# Side-chain choices in a minibinder against a TnsA-domain protein

The target, a TnsA endonuclease N-terminal domain-containing protein: MVKPSERGNYEHPKKSPFSLERYDSGWEKEYMEQLDEDPNVAKWTKNHNIRIPFVDDAGYRKNFEPDFLIEKTDGTKEIHEVKGGHLMNRDTELKMKAGQLFCEARKMKFRLITK

The starting binder, 94 residues long: MEELREKLKEKLKEEGLSEEKAERFADLMMEAVEKAIKEGLITEEELRKNLKEAIKKAQVFVLSPNEVVMNFRVGDKFITNEVTEDKGVLRVRQ

Computed backbone of the complex, before any changes:
Amino acid sequence: MVKPSERGNYEHPKKSPFSLERYDSGWEKEYMEQLDEDPNVAKWTKNHNIRIPFVDDAGYRKNFEPDFLIEKTDGTKEIHEVKGGHLMNRDTELKMKAGQLFCEARKMKFRLITK
Amino acid sequence: MEELREKLKEKLKEEGLSEEKAERFADLMMEAVEKAIKEGLITEEELRKNLKEAIKKAQVFVLSPNEVVMNFRVGDKFITNEVTEDKGVLRVRQ
Repeated sequence: MVKPSERGNYEHPKKSPFSLERYDSGWEKEYMEQLDEDPNVAKWTKNHNIRIPFVDDAGYRKNFEPDFLIEKTDGTKEIHEVKGGHLMNRDTELKMKAGQLFCEARKMKFRLITK
Repeated sequence: MEELREKLKEKLKEEGLSEEKAERFADLMMEAVEKAIKEGLITEEELRKNLKEAIKKAQVFVLSPNEVVMNFRVGDKFITNEVTEDKGVLRVRQ
């Protein structure tokens, strides 16, 4: 059973440059396992330092760091966010829209992975 | 240092950048690494001792013709760098 608040280190990722990748929830850990097993994924990481600009619900300009940077075996790149469905709020919606725009401008795909 | 620069350039070209762009981004990355050493975030000794492994395991993501993410390990530190056409930013993690 995967717990939302679980944090830790995913050790020995098969398709990451790092000897471990930190997850911030059990859902992220499960997703890391899925990415390592997906034959269409060439490489992935959470350690990418990408900052996506958005305007929050209060009108302030902010940045967020998305969850996963992924390259598929055909060379296409994607950003995946892993969220529990109960954690959706207005700021999350604004971030997801900004993530989609960020990716569309770069011929990348943005995907929200809900649990 | 020149080994790292050339390998980064090779990886960038493998991801589809032109020779000119790959040279540009490799130079920006090397400038960021040099600045990180000057500021004490990593040491020359750490880089030198781990250079071959860092070069071998480096990963590069080309996000656009003007944006690159590079990840590699130097010793017990994990280095993540986002480089745009006009600057490189090096982040060091344990």

The site on the target includes strands carrying Lys43, Thr45, Leu69, Glu71 and Lys77, a loop around Phe18, another from Asn47 to Arg51, and a helix bearing Arg106. The binder meets it with four strands and its first helix.

All structures and binding effects described here are predicted by computation, and none has been measured. Each variant is made from the best design so far, called the reference, and compared with it. Substitutions carry forward only when a variant becomes the new reference.

## 1. Positions 15 and 59

What happens with methionine in place of the binder's Glu15 and valine in place of Gln59? Glu15, in the first helix, forms salt bridges with target Lys43 and Lys77. Gln59, in the first strand, rests against target Pro17 and Lys43.

Prediction: The variant scores below the starting design and cannot be placed reliably on the target. Losing polar partners for the lysines may be responsible, but the two effects cannot be separated.

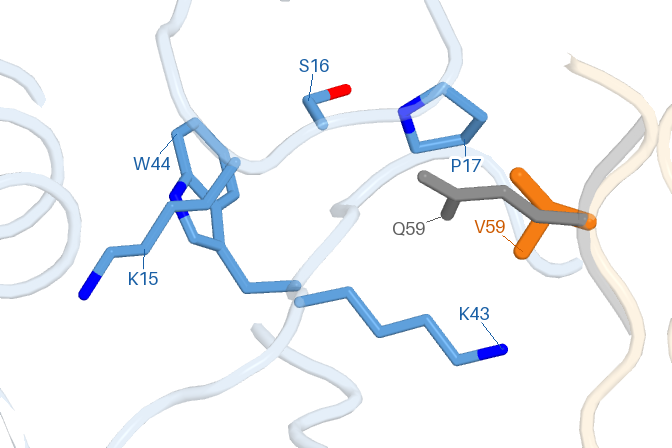
Valine in place of Gln59 near target Pro17 and Lys43, with the old side chain gray, the new one orange and target residues blue. Each close-up shows one of several predicted models, with close polar atoms joined by dashes; only those that persist from model to model count as bonds in the text.

## 2. Position 71

How does alanine in place of Asn71 fare? This second-strand asparagine touches target Phe18 and hydrogen-bonds to the backbone of Asn47.

Prediction: It comes out ahead and becomes the reference. Ala71 gives up the hydrogen bond but still touches Phe18, while binder Gln59, Thr80 and Val89 gain hydrogen bonds to target Lys43, Asn47 and Asn49, respectively. A smaller side chain probably lets the surrounding strands settle against the target.

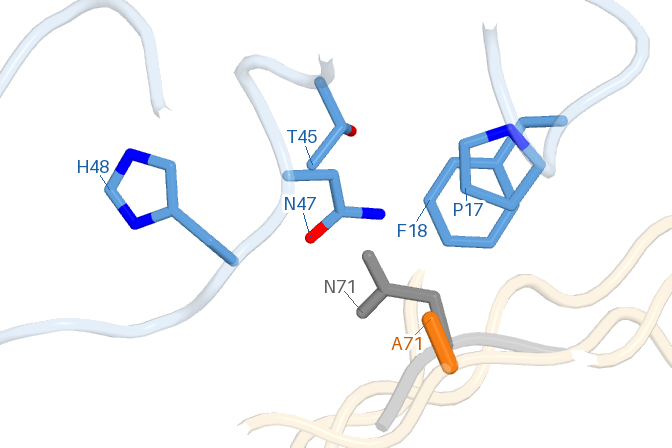
Alanine in place of Asn71, with target Phe18, Asn47 and His48.

## 3. Positions 69 and 80

What about leucine in place of Val69 and valine in place of Thr80? Val69, in the second strand, contacts target His48, Ile50 and Leu69. Thr80, in the third, lies along target Asn47 to Asn49 and hydrogen-bonds to Asn47.

Prediction: The pair scores far below the reference, with no dependable bound arrangement. Crowding by leucine or the loss of threonine's hydroxyl could contribute; neither is tested alone here.

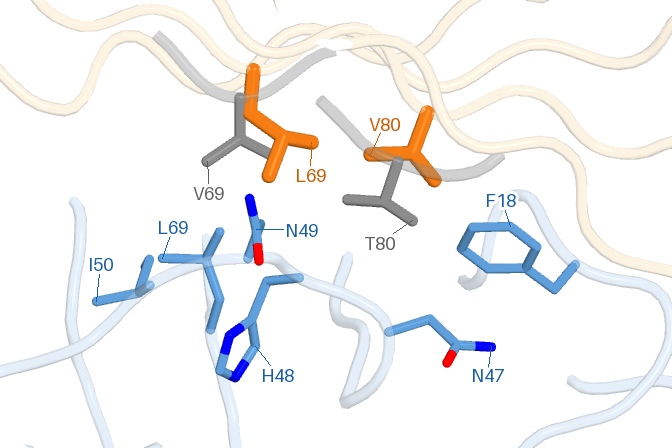
Leucine in place of Val69 and valine in place of Thr80, with target Asn47 to Ile50.

## 4. Position 91

What does histidine in place of Arg91 do? From the fourth strand, the arginine hydrogen-bonds to target Asn47 and Asn49 and pairs with Glu65, but also lies near the target's positive Arg51.

Prediction: The variant comes out about level, so the reference stays. His91 keeps a hydrogen bond to Asn49, and binder Arg93 picks up one to Asn47, which may offset the lost contacts.

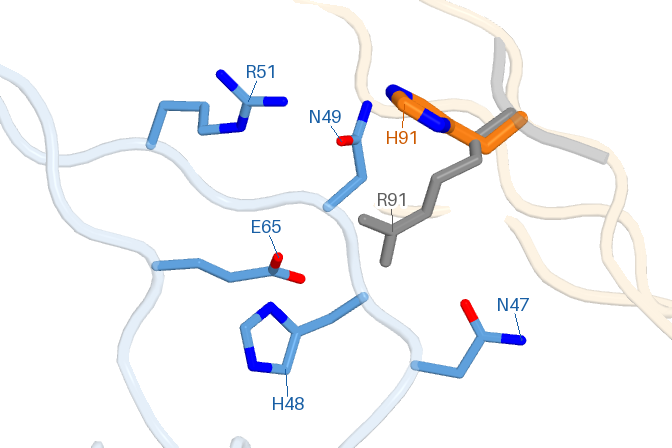
Histidine in place of Arg91, with target Asn49, Arg51 and Glu65.

## 5. Positions 62 and 80

What follows from phenylalanine in place of Val62 and methionine in place of Thr80? The first-strand Val62 makes a backbone hydrogen bond with target Lys77, and Thr80 bonds to target Asn47.

Prediction: This variant falls far behind, and its position on the target is uncertain. Both side chains grow, so either might obstruct the fit.

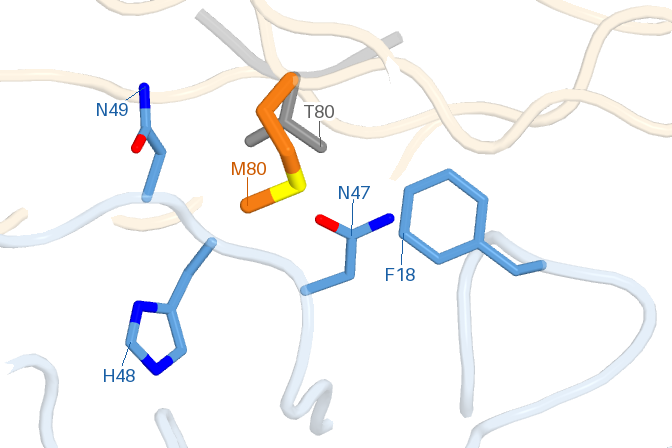
Methionine in place of Thr80, overlaid on the earlier design's pose, with target Asn47 to Asn49.

## 6. Position 71

How does the design respond to tyrosine in place of Ala71, which touches target Phe18?

Prediction: It scores far below the reference, and no convincing complex emerges. Together with alanine's advantage over asparagine, this suggests there is little room here.

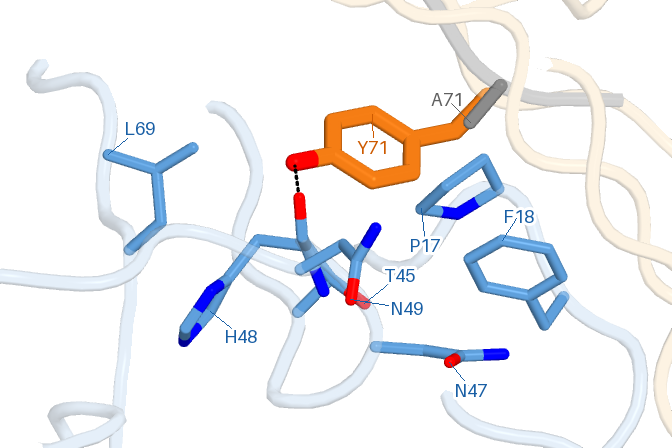
Tyrosine in place of Ala71, with target Phe18, Thr45 and Asn47.

## 7. Position 63

What is the effect of arginine in place of Leu63? This first-strand leucine sits against target Ile50, Leu69 and Met108.

Prediction: Arginine comes out far behind, without a trustworthy placement. The likely reason is the cost of burying a charge against three nonpolar side chains.

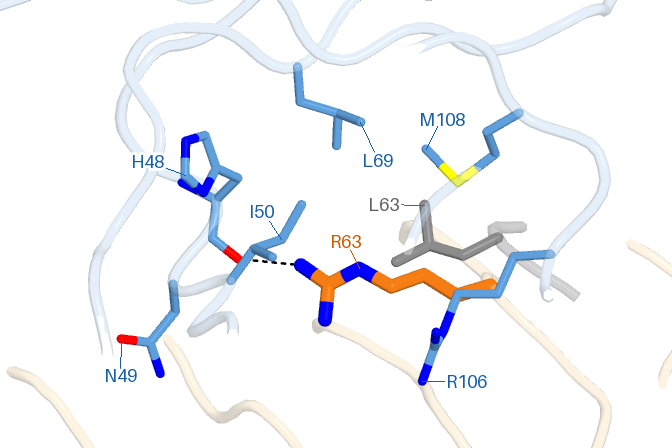
Arginine in place of Leu63, with target Ile50, Leu69 and Met108.

## 8. Position 80

What happens with leucine in place of Thr80, the binder's partner for target Asn47, His48 and Asn49?

Prediction: The variant scores far below the reference and has no well-defined docking. Leucine reaches farther, branches farther from the backbone and lacks a hydroxyl, so either shape or lost hydrogen bonding could matter.

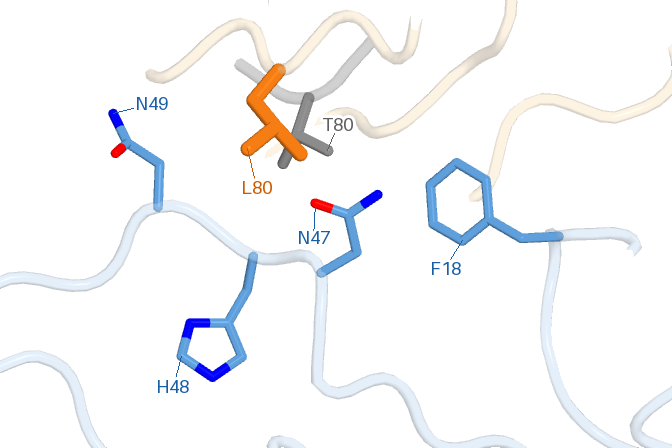
Leucine in place of Thr80, with target Phe18 and Asn47 to Asn49.

## 9. Position 67

How does tyrosine in place of Glu67 compare? The glutamate, in the second strand, forms a salt bridge with target Arg106.

Prediction: Tyrosine leaves the design far behind, with its contacts unresolved. A neutral ring cannot reproduce the charge pair, which may anchor this edge of the interface.

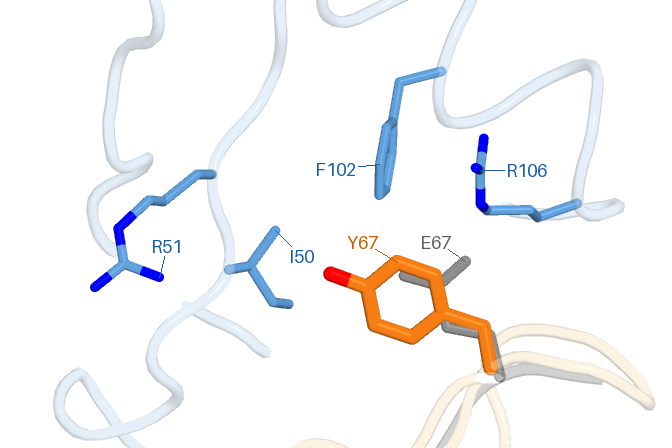
Tyrosine in place of Glu67, with target Phe102 and Arg106.

## 10. Positions 15 and 80

What about valine in place of Glu15 and glutamate in place of Thr80? Glu15 pairs with target Lys43 and Lys77, while Thr80 lies against the target's Asn47 loop.

Prediction: Together they score far below the reference and yield no reliable complex. Removing the salt bridges and pressing a charge against the loop are both plausible causes.

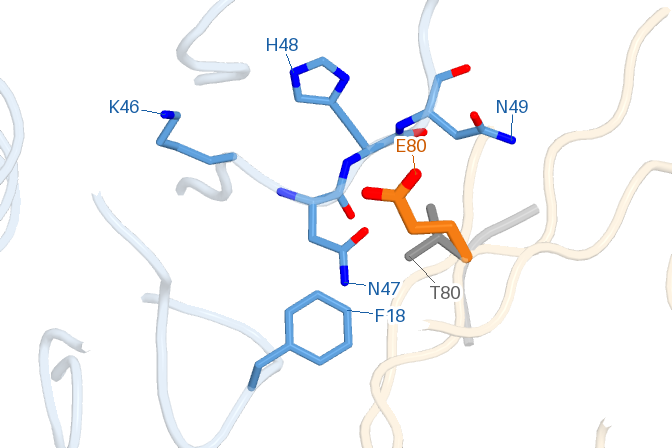
Glutamate in place of Thr80, overlaid on the earlier design's pose, with target Lys46 to Asn49.

## 11. Positions 73 and 78

What follows from glutamine in place of Arg73 and proline in place of Phe78? Arg73, in the second strand, hydrogen-bonds to target Ser19. Phe78, in the third, contacts target Phe18 and Leu20.

Prediction: The variant comes out far ahead, and both substitutions join Ala71 in the new reference. Gln73 touches Phe18 and bonds to both the side chain and backbone of Ser19, while Pro78 keeps contact with Phe18. A backbone hydrogen bond to target Asn49 appears at binder Thr80 as the one at Val89 disappears. The shorter residues may fit the Phe18 loop more closely, though the credit belongs to the pair.

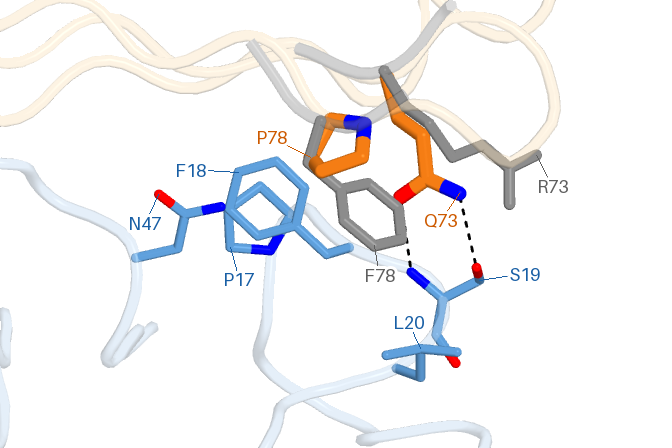
Glutamine in place of Arg73 and proline in place of Phe78, with target Phe18, Ser19 and Leu20.

## 12. Position 78

How does valine in place of Pro78 fare? The proline rests on target Phe18.

Prediction: Valine scores below the reference. It touches both Phe18 and target Asn47, but binder Ala71 loses contact with target Pro17, and Thr80 loses its backbone bond to target Asn49. Proline's constrained backbone may help position its neighbours.

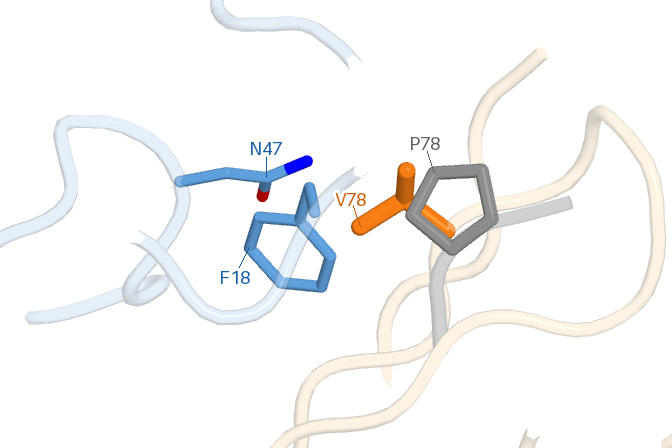
Valine in place of Pro78, with target Phe18 and Asn47.

## 13. Position 80

What does tyrosine in place of Thr80 do? The threonine now touches target His48 and hydrogen-bonds to Asn47 and, through the backbone, Asn49.

Prediction: The design comes out behind. Tyr80 reaches target Phe18 and still bonds to Asn47, but the Asn49 bond goes, and binder Leu63 parts from target Leu69. Accommodating the ring seems to shift the binder's strands.

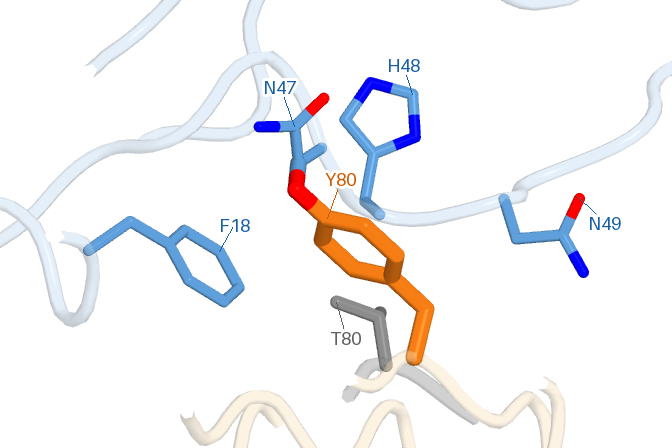
Tyrosine in place of Thr80, with target Phe18 and Asn47 to Asn49.

## 14. Positions 71 and 82

What happens with arginine in place of Ala71 and glutamine in place of Glu82? Ala71 meets target Pro17 and Phe18, and the third-strand Glu82 meets target Asn49 and Ile50.

Prediction: This pair scores far below the reference. Arg71 bonds to the backbone of target Asn47 and His48, while Gln82 only grazes that loop. Binder Gln59 and Val62 lose their hydrogen bonds to target Lys43 and Lys77. Bulk at position 71 may pry the first strand away, although Gln82 could also contribute.

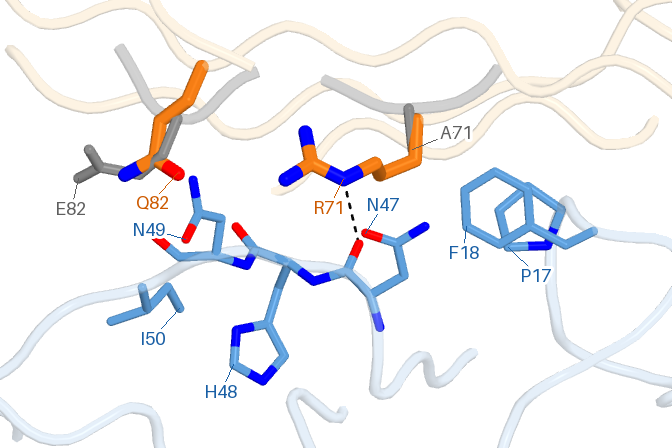
Arginine in place of Ala71 and glutamine in place of Glu82, with target Phe18 and Asn47 to Ile50.

## 15. Positions 73 and 79

How do leucine in place of Gln73 and arginine in place of Ile79 compare? Gln73 hydrogen-bonds to target Ser19 and lies against Phe18, which the third-strand Ile79 only brushes.

Prediction: They come out far behind. Leu73 keeps the Phe18 contact but loses the Ser19 bonds, and Arg79 remains peripheral. The backbone bonds of binder Val62 and Thr80 to the target also vanish. Losing a polar partner for Ser19 is a plausible cause, but an effect of arginine cannot be excluded.

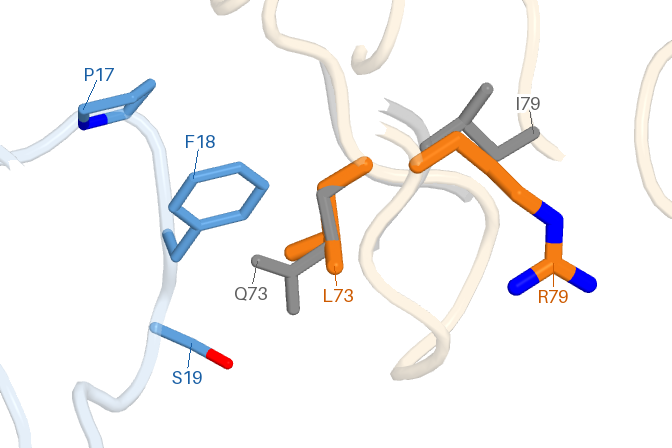
Leucine in place of Gln73 and arginine in place of Ile79, with target Pro17 to Ser19.

## 16. Positions 69 and 78

What about proline in place of Val69 and tryptophan in place of Pro78? Val69 contacts target His48, Ile50 and Leu69, and Pro78 contacts target Phe18.

Prediction: The result is far below the reference, with no credible bound structure. Proline may disrupt the second strand's hydrogen bonding, and tryptophan may undo the fit around Phe18.

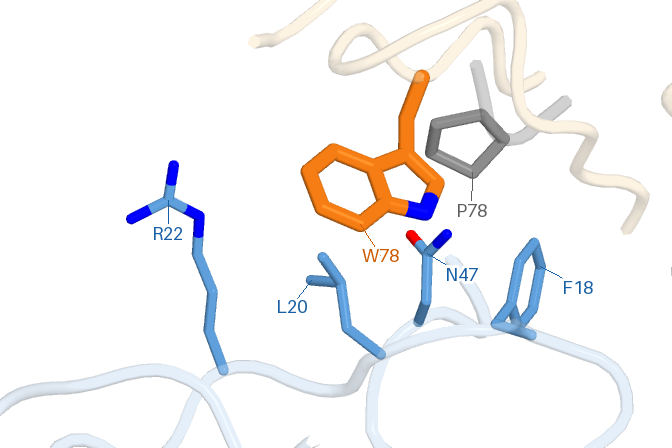
Tryptophan in place of Pro78, with target Phe18, Leu20 and Arg22.

## 17. Position 59

What is the effect of isoleucine in place of Gln59, which touches target Pro17 and hydrogen-bonds to Lys43?

Prediction: Isoleucine comes out behind. It adds contacts with target Trp44 and Thr45, but Lys43 loses its bond to position 59, its salt bridge with binder Glu15 and its backbone bond with binder Val60. The extra packing apparently does not repay those polar losses.

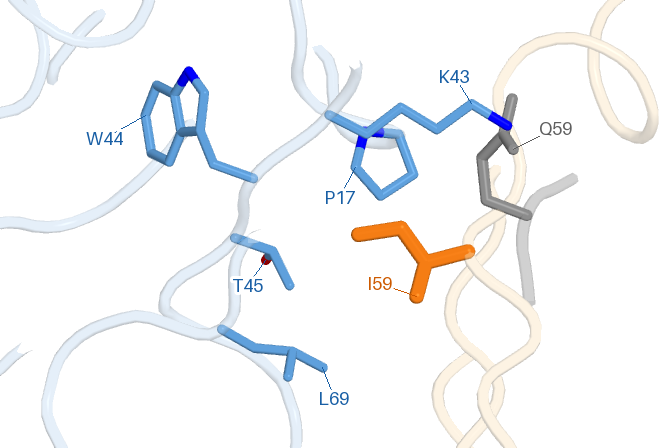
Isoleucine in place of Gln59, with target Pro17 and Lys43 to Thr45.

## 18. Position 80

How does valine in place of Thr80 fare on its own? The threonine touches target His48 and hydrogen-bonds to Asn47 and Asn49.

Prediction: It scores above the reference and replaces it. Val80 retains contact with Asn47 and His48, keeps the backbone bond to Asn49 and reaches target Phe18. The Asn47 hydrogen bonds are lost, as is the salt bridge from binder Glu15 to target Lys43. Valine probably preserves threonine's compact, branched shape while adding nonpolar contact. Variant 3 may therefore have suffered from its leucine at position 69, though positions 73 and 78 also differed there.

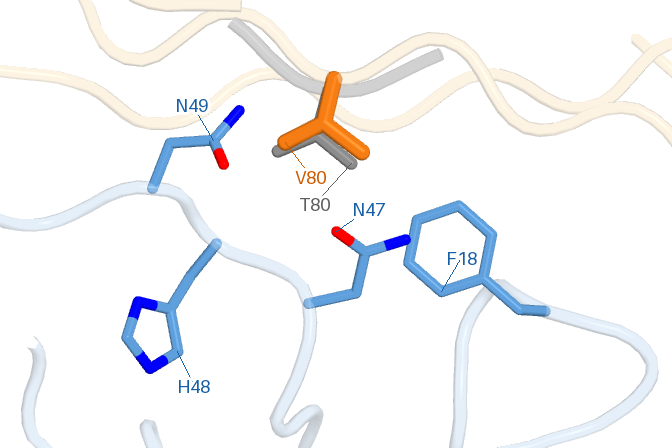
Valine in place of Thr80, with target Phe18 and Asn47 to Asn49.

## The resulting design

Variant 18 is the best overall and comes out far ahead of the start in the prediction, with a confidently modelled interface. It carries alanine in place of Asn71, glutamine in place of Arg73, proline in place of Phe78 and valine in place of Thr80.

Its sequence: MEELREKLKEKLKEEGLSEEKAERFADLMMEAVEKAIKEGLITEEELRKNLKEAIKKAQVFVLSPNEVVMAFQVGDKPIVNEVTEDKGVLRVRQ

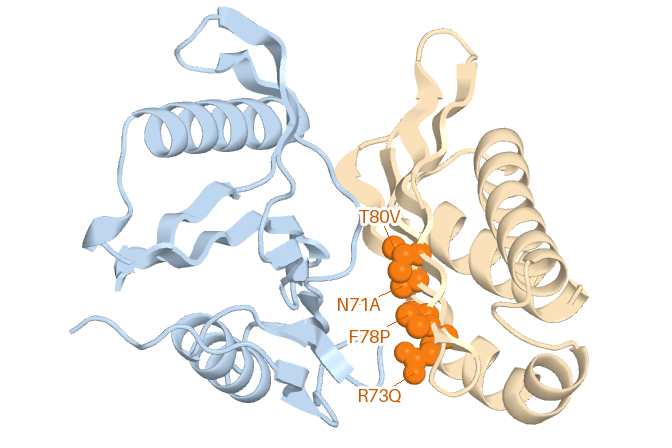
The whole final complex, with the target pale blue, the binder pale orange and side chains that differ from the start as orange spheres.

## What does this target want from a binder?

Against the target's Phe18 and Asn47 loops, the predictions favor compact binder residues: alanine at 71, proline at 78 and valine at 80. Glutamine at 73, which arrived with the proline, supplies hydrogen bonds to target Ser19.

They also favor keeping nonpolar residues over target Ile50, Leu69 and Met108, with clearer evidence for binder Leu63 than for Val69. Binder Phe61 packs alongside them but is never varied. Around this patch, the preferred partners are polar: Glu67 for target Arg106, Gln59 for target Lys43 and, less certainly, Glu15 for target Lys77. Backbone hydrogen bonds at binder positions 60, 62 and 80 complete the modelled fit.

The predictions argue against bulk at 71, side chains longer than valine at 80, a positive charge at 63, and removing the polar partners at 59 and 67. A new contact is worth judging by its effect on the whole interface, since several variants gain one locally, lose hydrogen bonds elsewhere and come out behind.